The target is an integrase from Spiribacter halobius.

Target sequence: MSVARLNRLVEAVDDPELQEWLRGGLEAWRAGEDLDRALGLSGPQATKARDAAIRRCADLLDRDGALSTWAKAGHVEAAMKHYEGVVWPRRYSLPKRLADTPLKAALHEWMTMETANGVRPIRVQRALYEILCF

Starting nanobody, numbered sequentially: QVQLQESGGGLVQPGGSLRLSCAASGDISDFIVFGWYRQSPGKQRELVATISFDGTTNHVYSVKGRFTISRENAKNAWYLQMNSLKPEDTGVYYCHALFDDGETSWGQGTQVTVSS

Backbone model:
């Protein structure tokens, strides 16, 4: 019964890319993976998504390419600390402010990977620098 | 859009002191970090010091103990106190600000020359 419902759910998805993602995730889950890992919501894929968001932050705050990688890492650190301390605490009263600019959208994705997807937090310039180098 | 203007540069002998000022015009309520950068002839612009929205400061090792970045909250102004100046500190000094929408501003620069 449950297998039949899952198959119907997959068949009901019209977007081929989304259908392929869902089918692959459900296959991995039925083979013994945790559901969140099978859907790419935790583990290595969530870590890659955090790191991609960090790189987007760095690009957005230095669009002119005027900063060294070390200086960018310091600015990314400050931007996230500001987001965490000033923007994020108001998520229930001012939800429209969480991602209302490209920089905040990247910071929001980074915060979500840590808070909702279990990815290890980063708040240190050296660690951010290492991510920006690669 | 916030505009930044540096002042306080000049010619000074080795071992001397200067105080650079950066004045901001406009709304700075959403700033994330202010910084001082410098550029020597034929080199890339390099970070000197930063001060963040929470008051945290950072200085590069070449200026640690000699330079101090600070902010005056009652004025839209930031300072770089430069002591024990050396010829290698010669360059154009720029102030820079980052805001939470990702916008940045640079000043026009002020010349600092340390020479005998």

Every structure and every effect on binding described here is computed, not measured.

## Step 1: F99I

F99I replaces the binder's Phe99, a CDR3 residue with no lasting target contact. The variant is predicted to bind far worse than the start. Ile99 finds no partner either, and binder Glu103 loses its salt bridge to target Arg63. The ring may support the loop's shape in a way that isoleucine cannot.

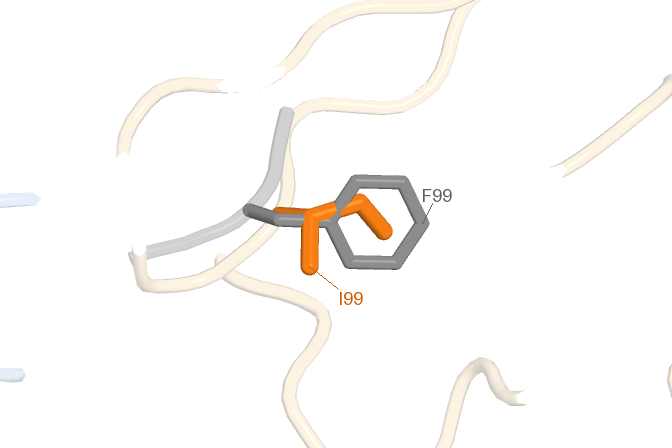
F99I, with the old side chain gray and the new one orange; target residues, blue in close-ups, are too distant to appear. The close-ups each come from a single predicted structure, whose polar contacts are dashed; the text counts only contacts that most of the models share.

## Step 2: I32W/F53H/D101I/G102E

Binder Ile32 rests against target Ala78, Ala79 and His82, and binder Phe53 against target Lys81 and His82. In CDR3, Asp101 grazes target Thr101, while Gly102 skims target Leu60, Arg63 and Leu103. Replacing all four is expected to hurt greatly. No reliable binding arrangement emerges. Tryptophan may be too bulky beside the helix, but no single replacement can be blamed.

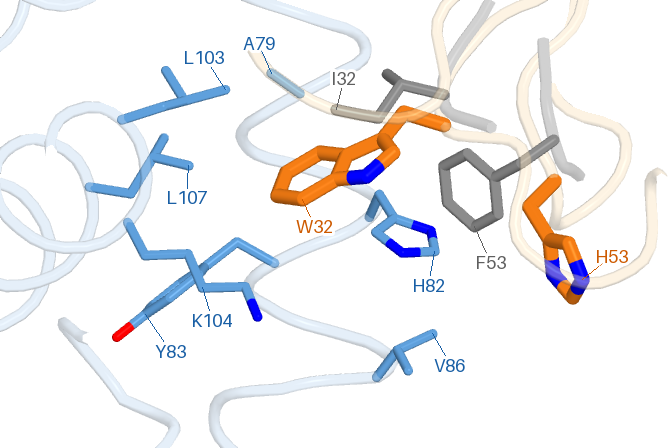
I32W/F53H near target Ala79, His82, Tyr83 and Val86.

## Step 3: V33P

Proline replaces Val33 of CDR1, which lies against target His75 and Ala78. Predicted binding is far worse, and the binder cannot be placed with confidence. Proline restricts the backbone and removes an amide hydrogen, so it may distort this segment.

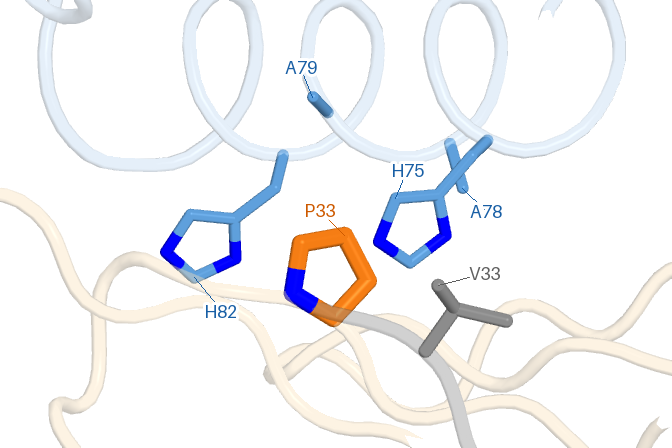
V33P beside target His75, Ala78, Ala79 and His82.

## Step 4: V33M

The same valine, touching target His75 and Ala78, becomes methionine. This is expected to hurt. Met33 keeps only the histidine contact. Binder Tyr37 loses its hydrogen bond to that histidine, and binder Trp106 leaves target Ala66 and Leu67. A long, flexible chain probably fits less well here than a compact, branched one.

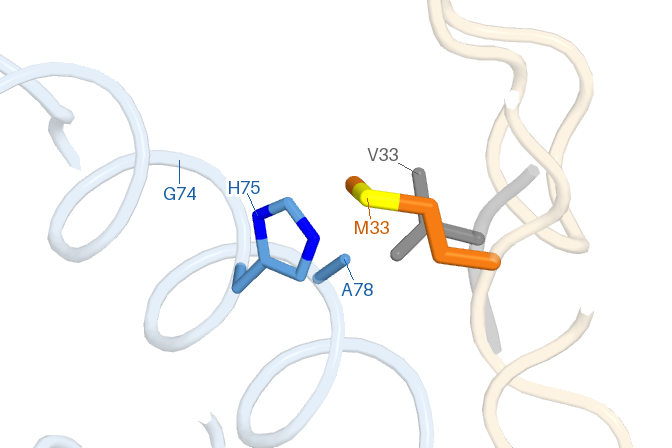
V33M beside target Gly74, His75 and Ala78.

## Step 5: T56K

Thr56 of CDR2, which has no consistent partner, becomes lysine. The variant is predicted to bind better and becomes the best design so far. Lys56 forms a salt bridge with target Glu77 and a hydrogen bond with target Gln125, although binder Tyr37, Glu103 and Trp106 each give up an interaction. In this setting, lysine's reach to polar groups beyond threonine's range plausibly outweighs those losses.

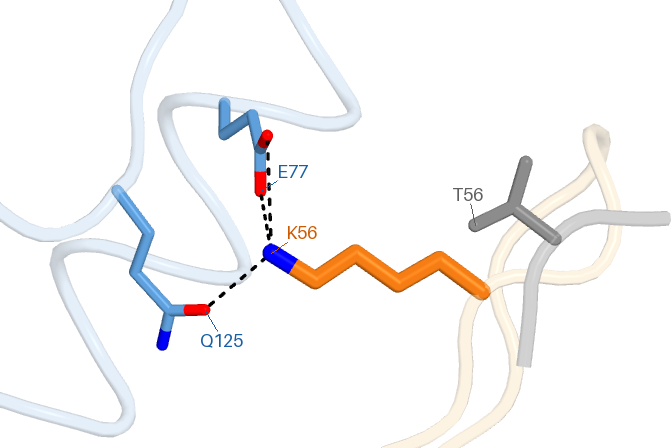
T56K with target Glu77 and Gln125.

## Step 6: T50S

With Lys56 in place, T50S removes a methyl group from binder Thr50, which only brushes target His75. Predicted binding is essentially unchanged, and threonine stays. Serine touches the histidine just as lightly, suggesting that the methyl contributes little.

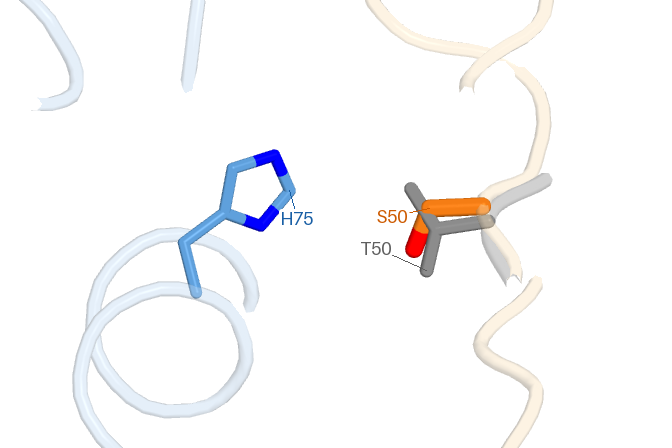
T50S beside target His75.

## Step 7: F53Y

F53Y adds a hydroxyl to the CDR2 ring that now covers target Ala78, Lys81 and His82. The addition is expected to hurt severely. Tyr53 keeps target His82 and reaches Val86 but loses Ala78 and Lys81. Accommodating a polar tip may push the ring from its seat on the helix.

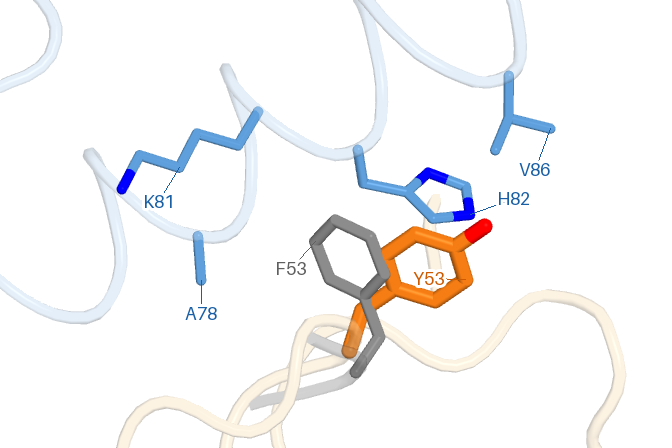
F53Y against target Ala78, Lys81, His82 and Val86.

## Step 8: I32V/F53T/D54E/F99Y

Two binder side chains shrink: Ile32, on target Ala79 and His82, and Phe53, on target Ala78, Lys81 and His82. Binder Asp54 and Phe99, also replaced, graze target Lys81 and Leu103 respectively. The combination is predicted to bind much worse than the best design so far.

Val32 holds only target His82, while Thr53 and Tyr99 have no stable partners. Binder Glu54 and Glu103 gain salt bridges to target Lys81 and Arg63, and binder Asn58 hydrogen-bonds to target Gln125. These polar gains apparently cannot make up for the lost nonpolar packing.

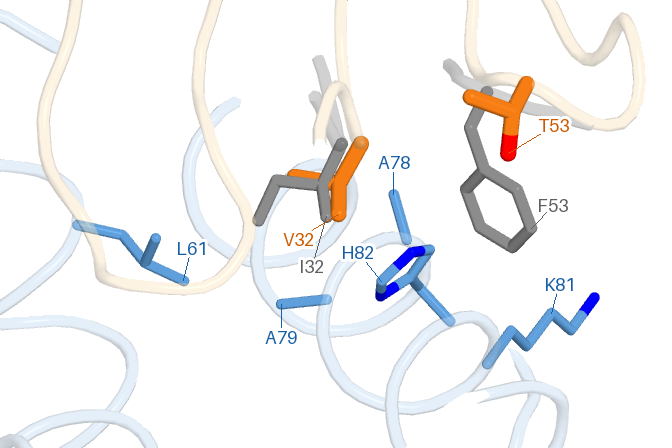
I32V/F53T with target Ala78, Ala79, Lys81 and His82.

## Step 9: F53W/N58Q/L98I/T104H

In CDR2, Phe53 covers target Ala78, Lys81 and His82, and Asn58 skims target Trp70 and Gln125. In CDR3, Leu98 meets target Leu61, and Thr104 has no regular partner. Together the four replacements are expected to help, and they join Lys56 in the best design so far.

Trp53 lies across target Lys81, His82 and Val86 and hydrogen-bonds to the backbone of Ala78. Unlike tyrosine, it carries its hydrogen-bond donor within a broad ring system, which may let it bond while staying seated. Gln58 hydrogen-bonds to target Gln125, and Ile98 keeps target Leu61. His104 bonds to the backbone of target Leu60 and leans on Leu61 and Arg63. Target Asp64 also gains a salt bridge from binder Arg45 and a hydrogen bond from binder Trp106. The benefit probably reflects this wider contact, but it cannot be assigned to one replacement.

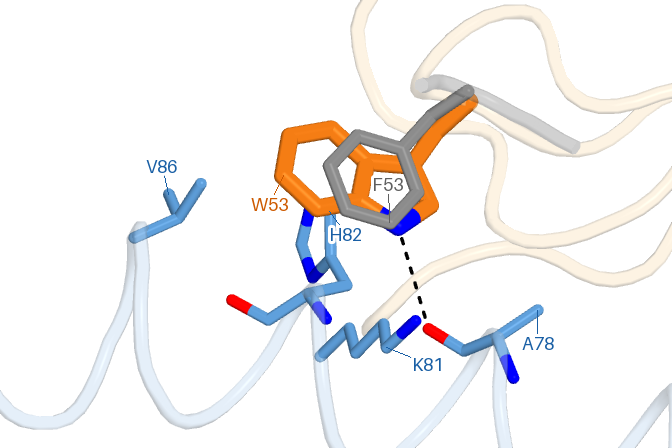
F53W against target Ala78, Lys81, His82 and Val86.

## Step 10: I32S

Serine replaces binder Ile32, which sits on target Ala78, Ala79 and His82. The design is predicted to bind far worse, with no dependable placement on the target. A small polar group probably cannot cover the alanine patch. Made alone, this replacement shows that the position matters in its own right.

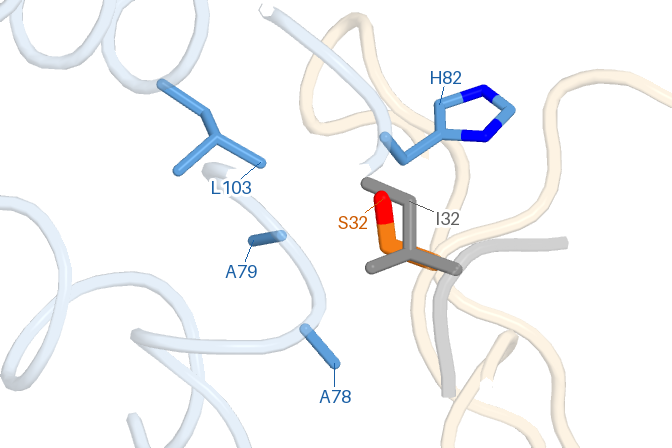
I32S near target Ala78, Ala79, His82 and Leu103.

## Step 11: F99W

F99W enlarges the binder ring that lightly touches target Leu103. It is expected to make little difference and is not kept. Trp99 has no persistent contact, and the bonds from binder Arg45 and Trp106 to target Asp64 disappear. Tolerance of tryptophan but not isoleucine fits a role for an aromatic ring in shaping CDR3.

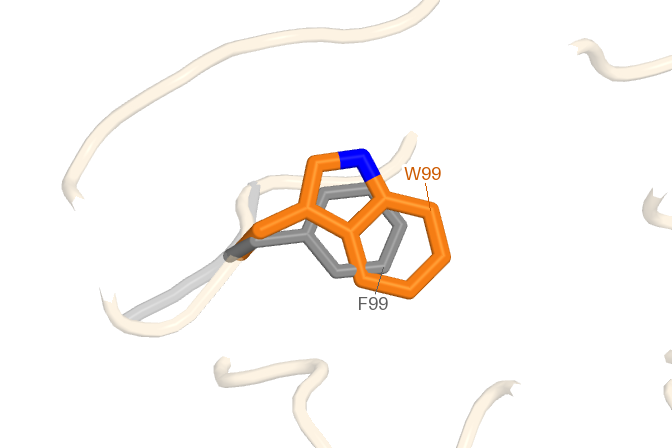
F99W, with no target residue near enough to draw.

## Step 12: T57I

Isoleucine replaces Thr57, a CDR2 residue that does not engage the target. Predicted binding stays about level, so threonine remains. Ile57 is equally unengaged, which probably explains the indifference.

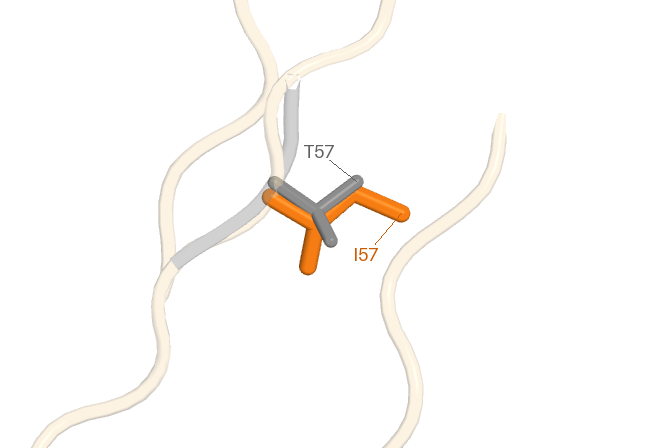
T57I, with no target residue within drawing range.

## Step 13: V33I/D54N/K56D/F99W

Binder Val33 touches target His75, and binder Lys56 pairs with target Glu77. Binder Asp54 and Phe99 merely brush target Lys81 and Leu103. With all four replaced, the design is predicted to bind about as well as before and is not adopted.

Ile33 meets target His75 and Ala78, the other new residues make no lasting contact, and binder Asp100 leaves target His82. Reversing the charge at position 56 removes the salt bridge with no evident net cost. Either it matters less in this improved background, or the other replacements compensate.

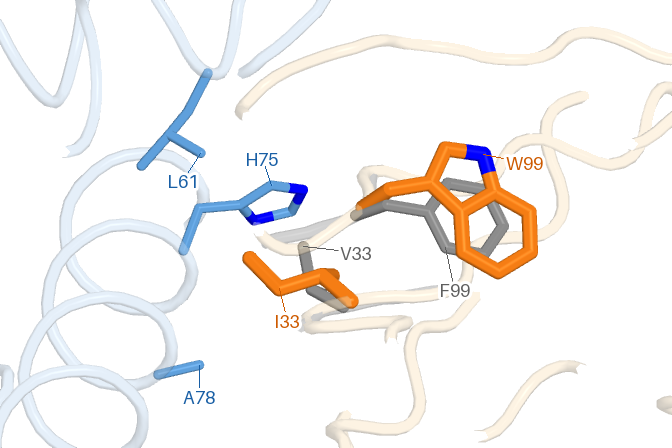
V33I/F99W with target Leu61, His75 and Ala78.

## Step 14: I32D/I98L/D100W/G102D

Binder Ile32 covers target Ala78, Ala79 and His82. In CDR3, Ile98 meets target Leu61, Asp100 rests on target His82, and the Gly102 backbone hydrogen-bonds to target Arg63. Changing all four is expected to hurt greatly, and no credible complex results. A charge on the alanine patch is a likely cause, given I32S, though the CDR3 replacements may contribute.

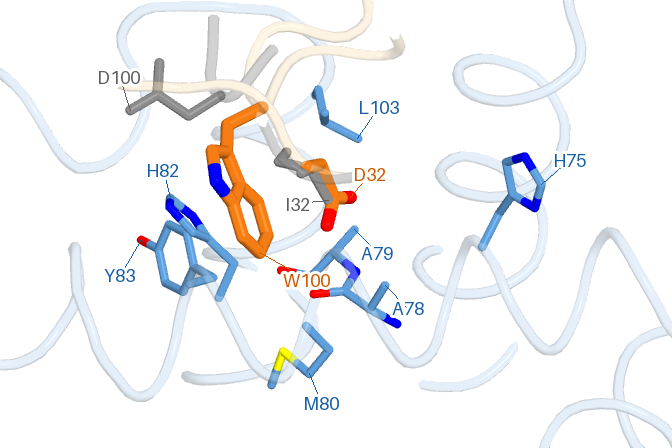
D100W/I32D laid onto the earlier design's pose, near target Ala78, Ala79, His82 and Tyr83.

## Step 15: I98L/F99Y/D101L/H104L

All four replacements fall in CDR3. Ile98 touches target Leu61, while Phe99 and Asp101 graze target Leu103 and Thr101. His104 bonds to the backbone of target Leu60 and contacts Leu61 and Arg63. The variant is predicted to bind far worse.

Leu101 nevertheless nestles among target Ala79, His82, Tyr83, Leu103, Lys104 and Leu107. Binder Leu98 and Leu104 both touch target Leu61, and Tyr99 has no firm partner. The histidine's backbone bond is gone, and binder Arg45, Leu47 and Asp100 lose contacts, although binder His96 gains a hydrogen bond to target His75. Seating the new leucine may shift the binder at the expense of its other contacts.

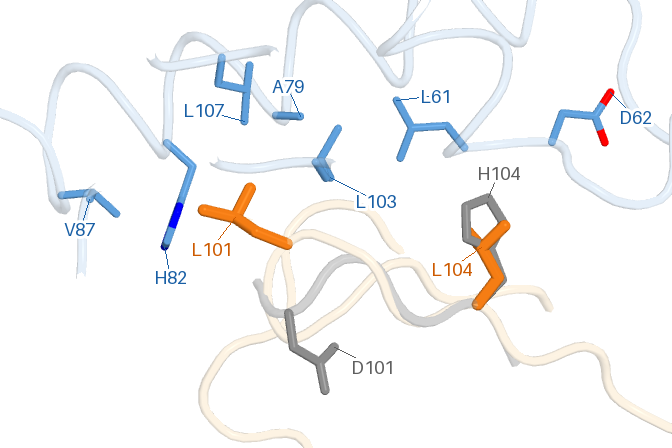
D101L/H104L, with the old binder laid onto the new pose, near target Leu61, Ala79, His82 and Leu103.

## Step 16: V33I

Binder Val33, against target His75, grows by one carbon. This is expected neither to help nor to hurt, and valine is retained. Ile33 keeps the same contact, while binder Trp106 loses its bond to target Asp64. Isoleucine shares valine's branching near the backbone, which may be why it is tolerated where methionine is not.

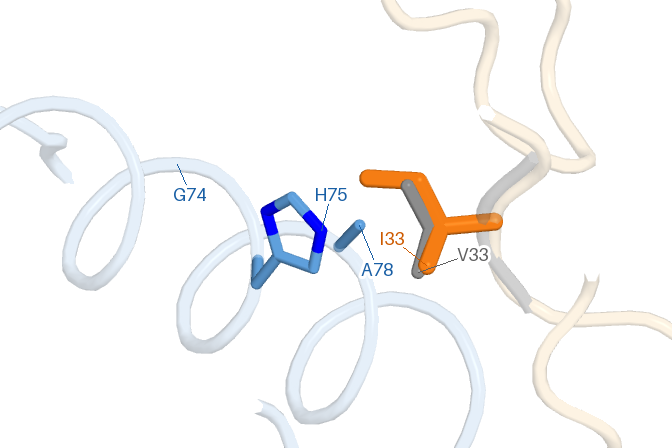
V33I beside target Gly74, His75 and Ala78.

## Step 17: I98V

I98V shortens the binder side chain resting on target Leu61. Predicted binding is about the same, so isoleucine stays. Val98 still reaches the leucine, though binder Ile32 loses target His82 and binder Arg45 loses target Asp64. A smaller aliphatic group seems sufficient here.

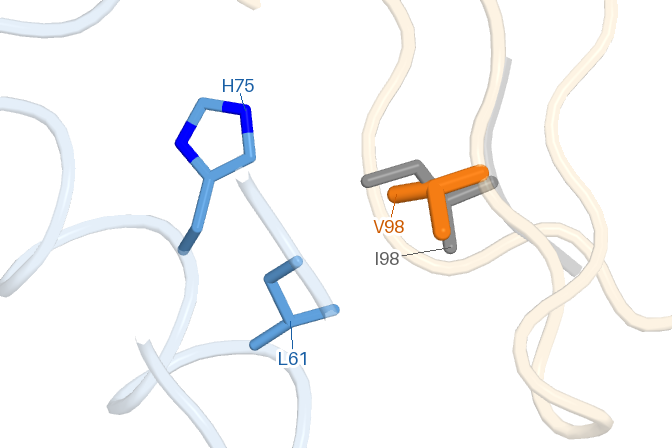
I98V with target Leu61 and His75.

## What the target wants from a binder

The best design overall comes from step 9, carries F53W/T56K/N58Q/L98I/T104H, and is predicted to bind better than the start, with a confidently modelled interface.

Final sequence: QVQLQESGGGLVQPGGSLRLSCAASGDISDFIVFGWYRQSPGKQRELVATISWDGKTQHVYSVKGRFTISRENAKNAWYLQMNSLKPEDTGVYYCHAIFDDGEHSWGQGTQVTVSS

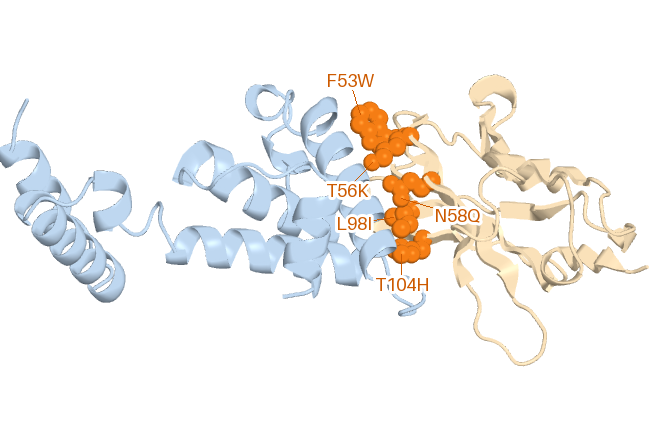
The final complex, with the target pale blue, the binder pale orange and side chains that differ from the start as orange spheres.

The predictions favor close, largely nonpolar coverage of the target's helical surface from His75 to Val86. On the binder, that means isoleucine at 32, valine or isoleucine at 33, and tryptophan or phenylalanine at 53. Around target Leu61, they favor a branched aliphatic residue at binder position 98, accompanied in the best design by His104 and its bond to the target backbone. Binder Lys56 and Gln58 add polar links to target Glu77 and Gln125, although the lysine is dispensable in one combination, and Trp53, Gln58 and His104 are supported only as part of a group.

The predictions disfavor a small polar residue at binder position 32, proline or methionine at 33, tyrosine at 53, and isoleucine in place of the ring at 99. New salt bridges or hydrophobic contacts are not expected to rescue a design that gives up its established packing.